Engineer: How does a binder grip a sheet where small hydrophobic patches lie among threonines and charges? That is the problem posed by this FABP family protein from an Acidimicrobiia bacterium.

The target sequence: MELHPALESVAFLAGKWEGVGHGQYPTIESFSYQEKIGYRAPPGKPFFTYRQHTEAMDGSPLHAEVGYVRMTPAGPELVIAQPTGLAEIHAGTLYGSSLEFHSTQVAATPTAKAVSEVARTITVEGDTLTYTLDMAYRDVPLTLHLEATLTRITSGR

The starting minibinder, 94 residues long: QSNNDPKIKVEFEKKDGKIIVKVKFEGKEYELILKEKKGRQFAETEDKENGIFIVLLVRKDKNEVAVFVVVKKGKKLYKKILPLEELEKVAKQQ

Analyst: It has to cover the patches while satisfying the polar groups around them. All structures and outcomes here are computed predictions, untested by experiment.

Engineer: Each design mutates the template, our best binder so far. Is predicted binding better after I33E and F53H?

Analyst: Better, yes, and this becomes the template. Binder F53 lay against target V20 and H22, whereas the smaller, more polar histidine only grazes target V20 and S32. Position 33 stays off the interface. The contacts don't explain the gain.

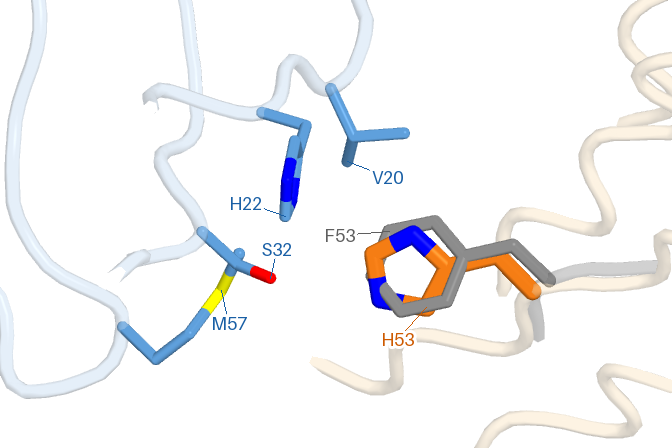
F53H near target V20, H22, S32 and M57, with the old side chain gray, the new orange and target residues blue. The close-ups each come from a single predicted structure, whose polar contacts are dashed; the text follows the consensus of the predictions, so the two can differ.

Engineer: Are K38R and V70I an improvement or a regression?

Analyst: A predicted regression. Binder loop residue 38 loses its hydrogen bond to target S60, which may be the cost. Isoleucine at 70 meets the same target V20 and T149 as valine.

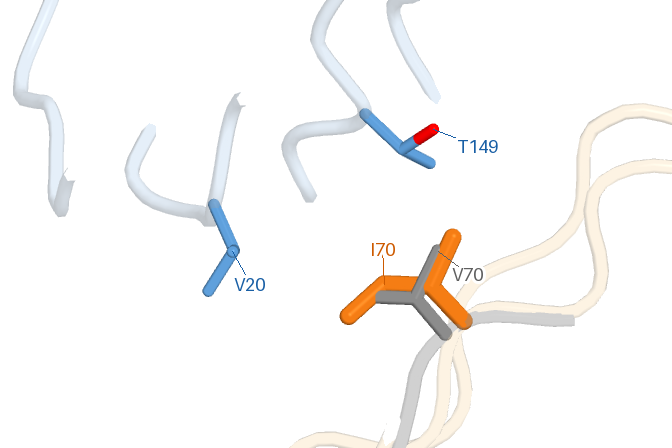
V70I beside target V20 and T149.

Engineer: Were the binder to carry E49K, how would it fare?

Analyst: Likely on par, so the template stays. This loop position makes no lasting target contact with either charge.

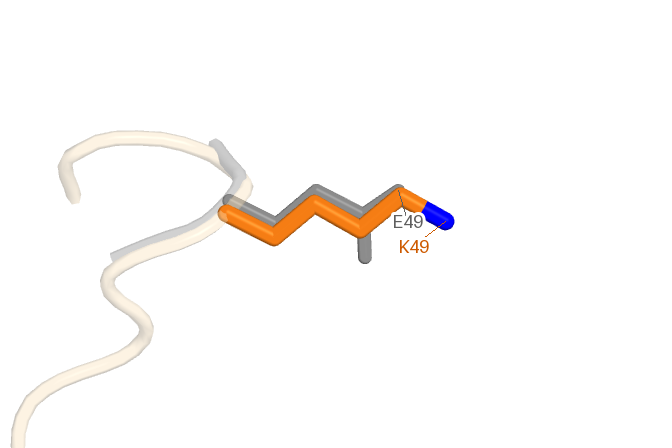
E49K, with no target residue close enough to draw.

Engineer: How would you categorise F68W with L77T?

Analyst: Strongly affinity-reducing, by prediction. Binder F68 covered target E18, G19 and V20, and binder L77 covered target T149 through T151. The variant has no reliable placement. Tryptophan may be too bulky, or threonine too small and polar.

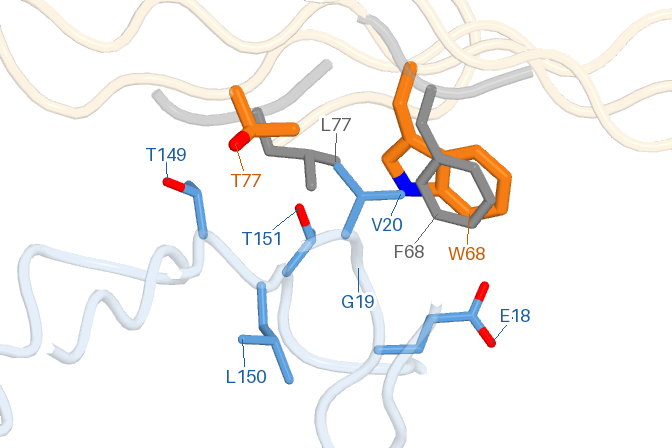
L77T and F68W with target E18, G19, V20 and T149 through T151.

Engineer: Does binding improve after Q1G and V71A?

Analyst: It is predicted to, and both carry forward. The binder's terminal glutamine only brushed the target, while glycine makes backbone hydrogen bonds to target T151 and T154. Shedding the side chain may let the terminus approach, though V71A, off the interface, could also contribute.

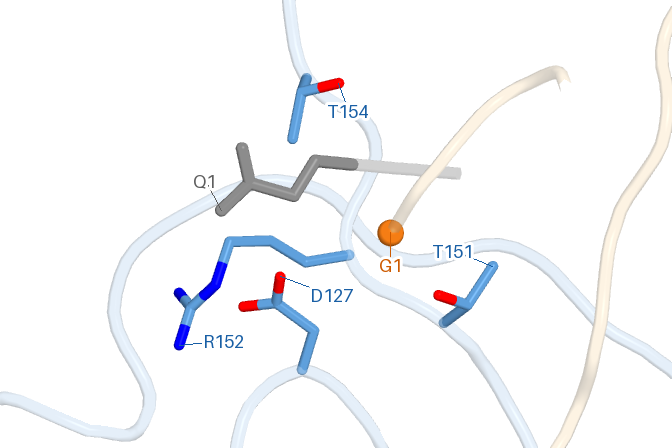
Q1G near target D127, T151, R152 and T154.

Engineer: Is G1Q with F42L a step forward or back?

Analyst: A large predicted step back, with no dependable docking. Binder G1 supplied those hydrogen bonds, and binder F42 rested against target M57 and D58. Earlier templates docked with glutamine first, so I suspect the lost ring, but it isn't isolated.

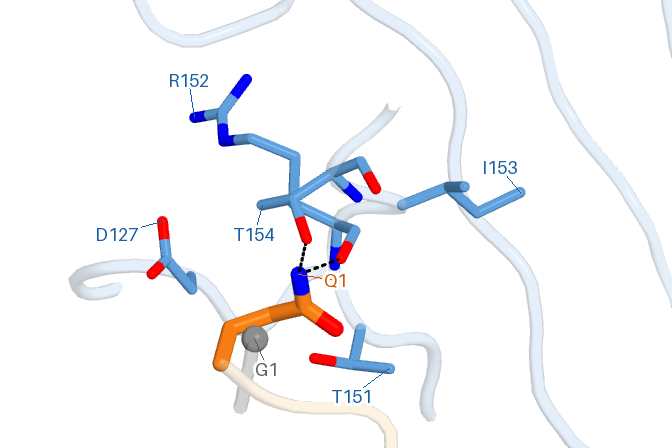
G1Q near target D127 and T151 through T154.

Engineer: How would a binder with L77I and K79Q fare?

Analyst: Likely far worse than the template. Leucine reached target G19, T149 and T151, but isoleucine, branching nearer the backbone, keeps only T149. Neutral glutamine gives up the lysine's salt bridge to target E18. Either loss could matter.

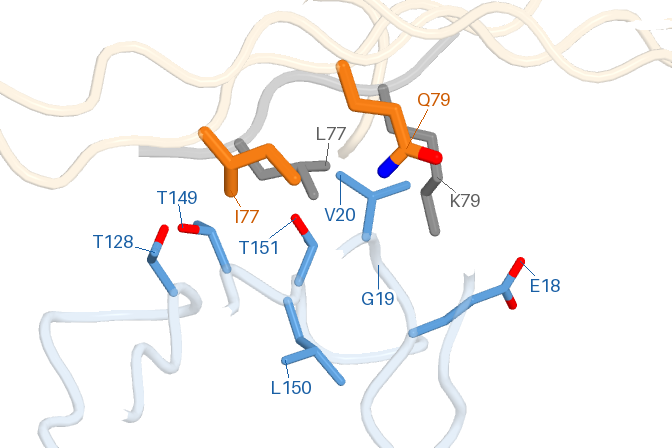
L77I and K79Q facing target E18 through V20, T128 and T149 through T151.

Engineer: What category fits E44Y with F68Y?

Analyst: Sharply affinity-reducing in the prediction. Binder E44 lightly touched target S32 and M57, and its replacement leans on M57. Tyrosine at 68 hydrogen-bonds to target E18 and meets V20. These plausible contacts leave the drop unexplained.

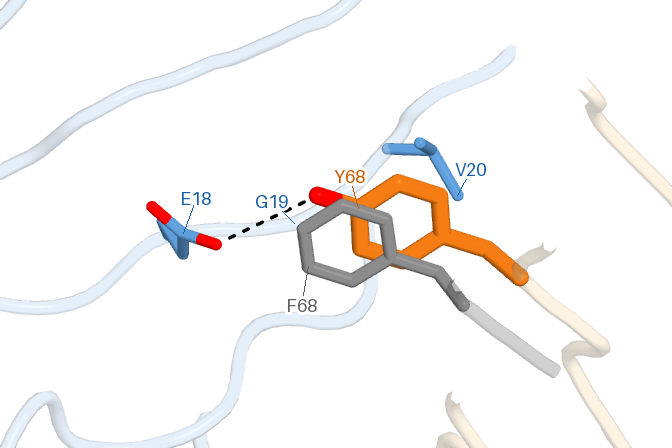
F68Y beside target E18, G19 and V20.

Engineer: Is binding better after K62E, or not?

Analyst: Predicted better, giving a new template. The binder's loop lysine sat near target K36, positive against positive. Glutamate finds no stable partner, so relief of repulsion is the likely benefit. Binder E44 also settles against target M57.

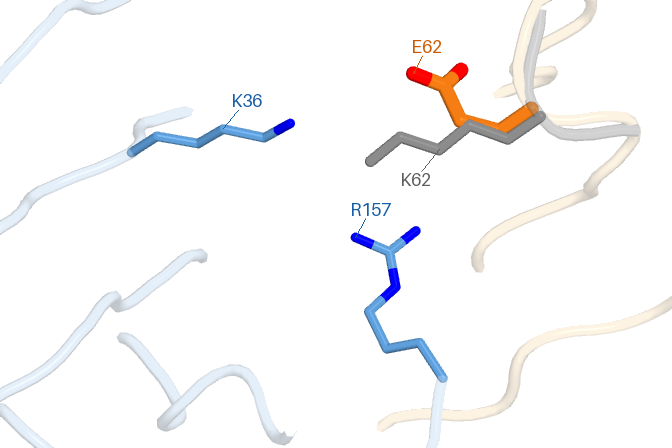
K62E near target K36 and R157.

Engineer: Do R40E and R59N make an improvement or a regression?

Analyst: A modelled regression. Binder position 40 still meets target D58, but now acid faces acid. Asparagine at 59 escapes the arginine's repulsion from target K36, yet forfeits its salt bridge to target E18.

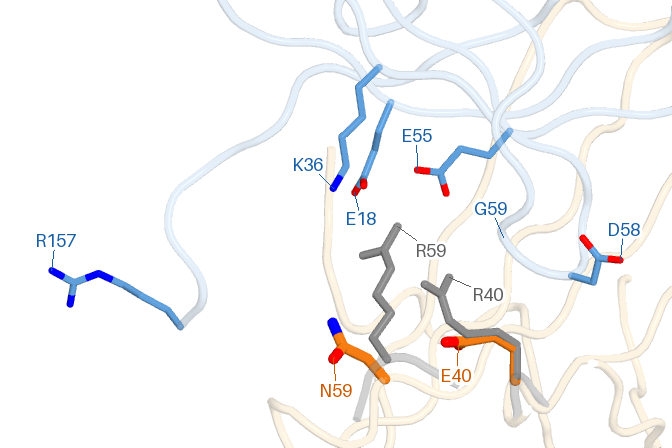
R40E and R59N with target E18, K36, E55, D58, G59 and R157.

Engineer: Suppose the binder carried E44D?

Analyst: It would likely fare far worse. Glutamate hydrogen-bonds to target S32 and lies against target M57, and aspartate does neither. The charge is unchanged, so being one carbon shorter probably leaves it out of reach.

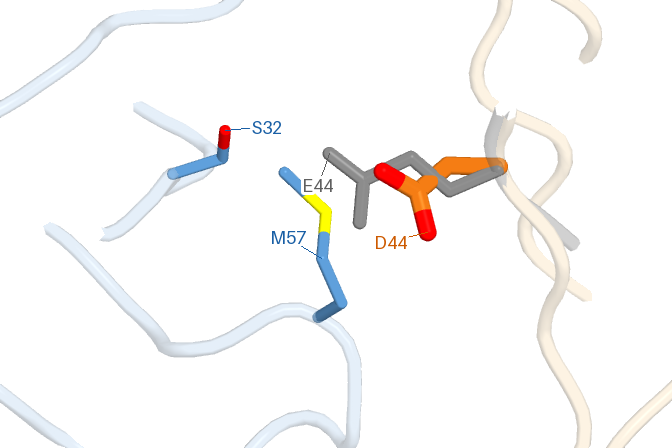
E44D near target S32 and M57.

Engineer: Is L57R affinity-enhancing, reducing or neutral?

Analyst: Reducing, as computed. The binder trades leucine's packing against target Q34 for a salt bridge to target E55. Its contacts with target S60, T149 and L150 also weaken, suggesting that the long, charged side chain disturbs the wider fit.

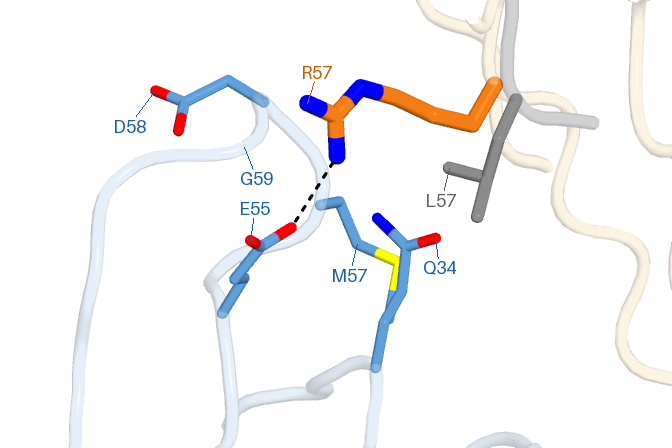
L57R among target Q34, E55, M57, D58 and G59.

Engineer: Does K37N give better binding?

Analyst: No, it's predicted worse. Lysine only skimmed target D58, while asparagine nestles against it and forms a hydrogen bond. The contacts don't account for the loss, though removing a positive charge near an acid might.

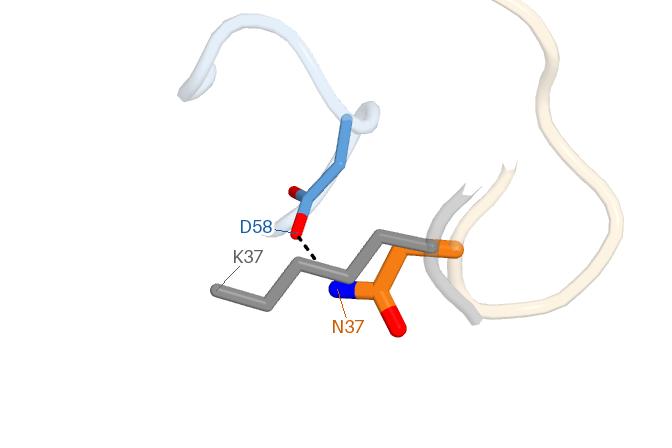
K37N beside target D58.

Engineer: Are K75H and L77N a gain or a loss?

Analyst: A large predicted loss, with no trustworthy bound arrangement. Binder K75 only grazed target T128 and T130, whereas binder L77 spanned target G19 and T149 through T151. Putting a polar amide there is the likelier problem.

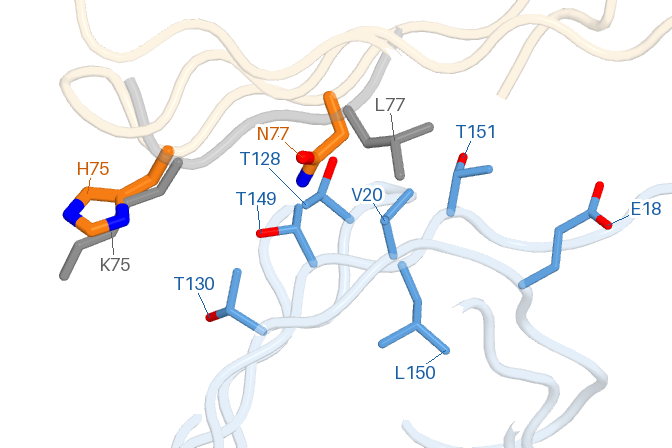
L77N and K75H, laid onto the template's pose, with target E18, V20, T128, T130 and T149 through T151.

Engineer: How would I8V with E46I compare?

Analyst: Likely better, and both join the template. Position 8 stays clear of the target. Position 46 goes from no contact to a light touch on target S32, and binder G1 regains a hydrogen bond to target T154. Neither mutation can be credited alone.

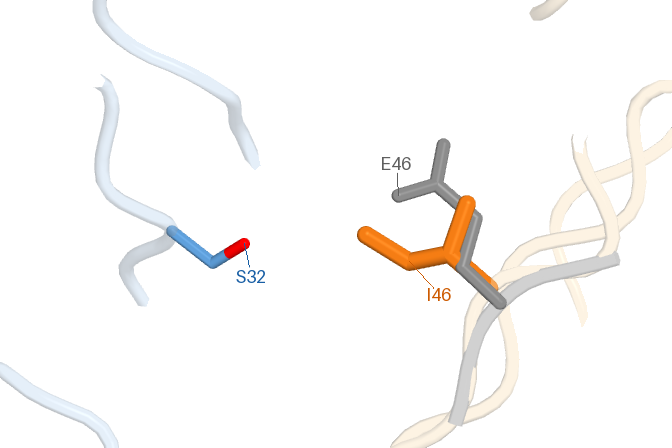
E46I near target S32.

Engineer: Where do you class F42Y with I81P?

Analyst: As affinity-reducing, in the prediction. Tyrosine keeps the ring against target M57 and D58, and position 81 touches the target in neither form. Proline may distort its strand, since backbone hydrogen bonds from binder G1 to target R152 and binder G74 to target T149 disappear.

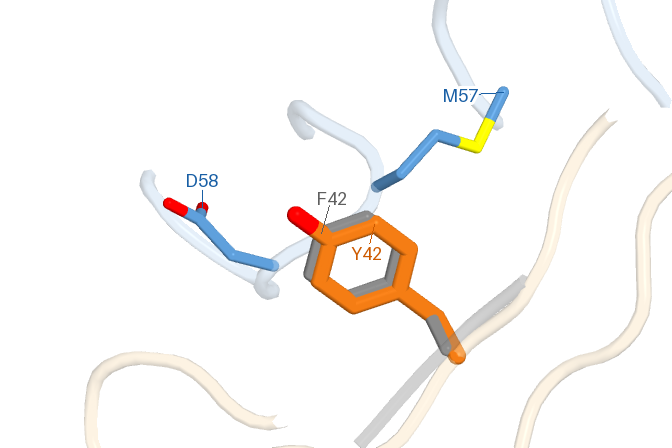
F42Y against target M57 and D58.

Engineer: Is binding better after G1L and V55L?

Analyst: No, it's expected to be worse. Leucine at the terminus loses glycine's backbone hydrogen bonds to target D127, R152 and T154. Leucine at 55 meets target V20 and M57 just as valine did, so the terminus looks more suspect.

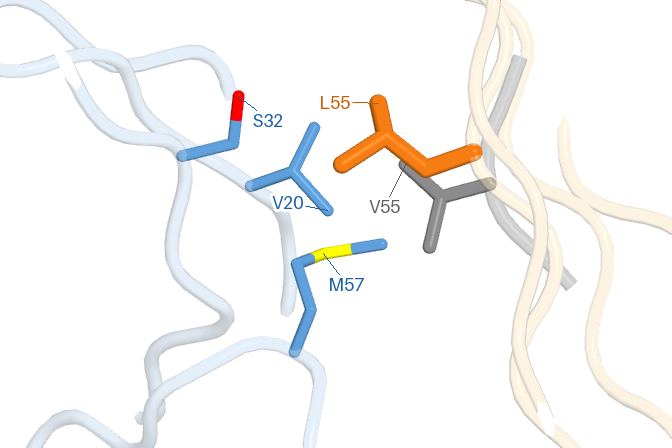
V55L near target V20, S32 and M57.

Engineer: Are R40N and H53A an improvement or a regression?

Analyst: Neither; they are predicted on par, and the template stays. Asparagine keeps the arginine's contact with target D58 and hydrogen-bonds to its backbone. Alanine gives up only the histidine's faint contacts with target V20, G21 and S32.

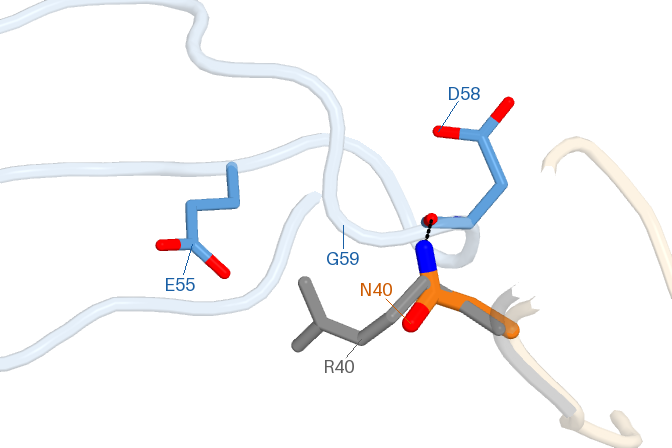
R40N near target E55, D58 and G59.

Engineer: Which design is best overall?

Analyst: The one carrying Q1G, I8V, I33E, E46I, F53H, K62E and V71A. It is predicted to bind far better than the start, with a confidently modelled interface.

Its sequence: GSNNDPKVKVEFEKKDGKIIVKVKFEGKEYELELKEKKGRQFAETIDKENGIHIVLLVRKDENEVAVFVVAKKGKKLYKKILPLEELEKVAKQQ

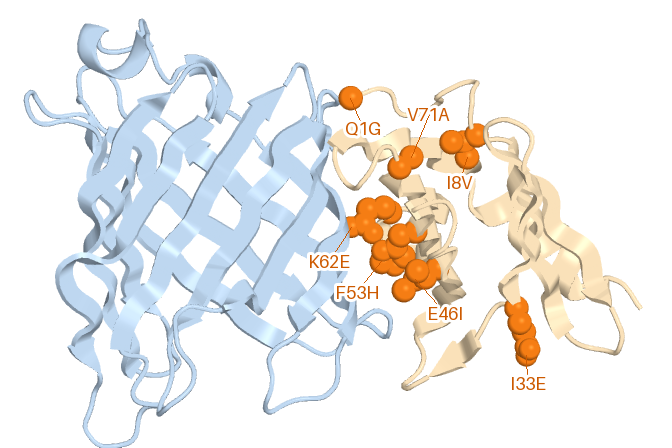
The final complex, target pale blue and binder pale orange, with side chains that differ from the start as orange spheres.

Engineer: So what does this target want from a binder?

Analyst: The predictions favor a hydrophobic face: binder F42 and V55 at target M57, binder L57 at target Q34, binder F68 at target E18 and V20, and binder V70 and L77 around target T149. Among polar groups, they favor a glutamate at 44 long enough to reach target S32, binder R59 and K79 paired with target E18, and binder K37 and K38 by target D58 and S60. Glycine appears to suit the terminus, while positions 40, 49 and 53 look more tolerant.

They disfavor lysine at 62 near target K36, arginine at 57 and aspartate at 44. Every design replacing binder L77 or F68 is predicted to bind far worse, though always with a second mutation, so both are best preserved. An added hydrogen bond or salt bridge is no guarantee of better predicted binding.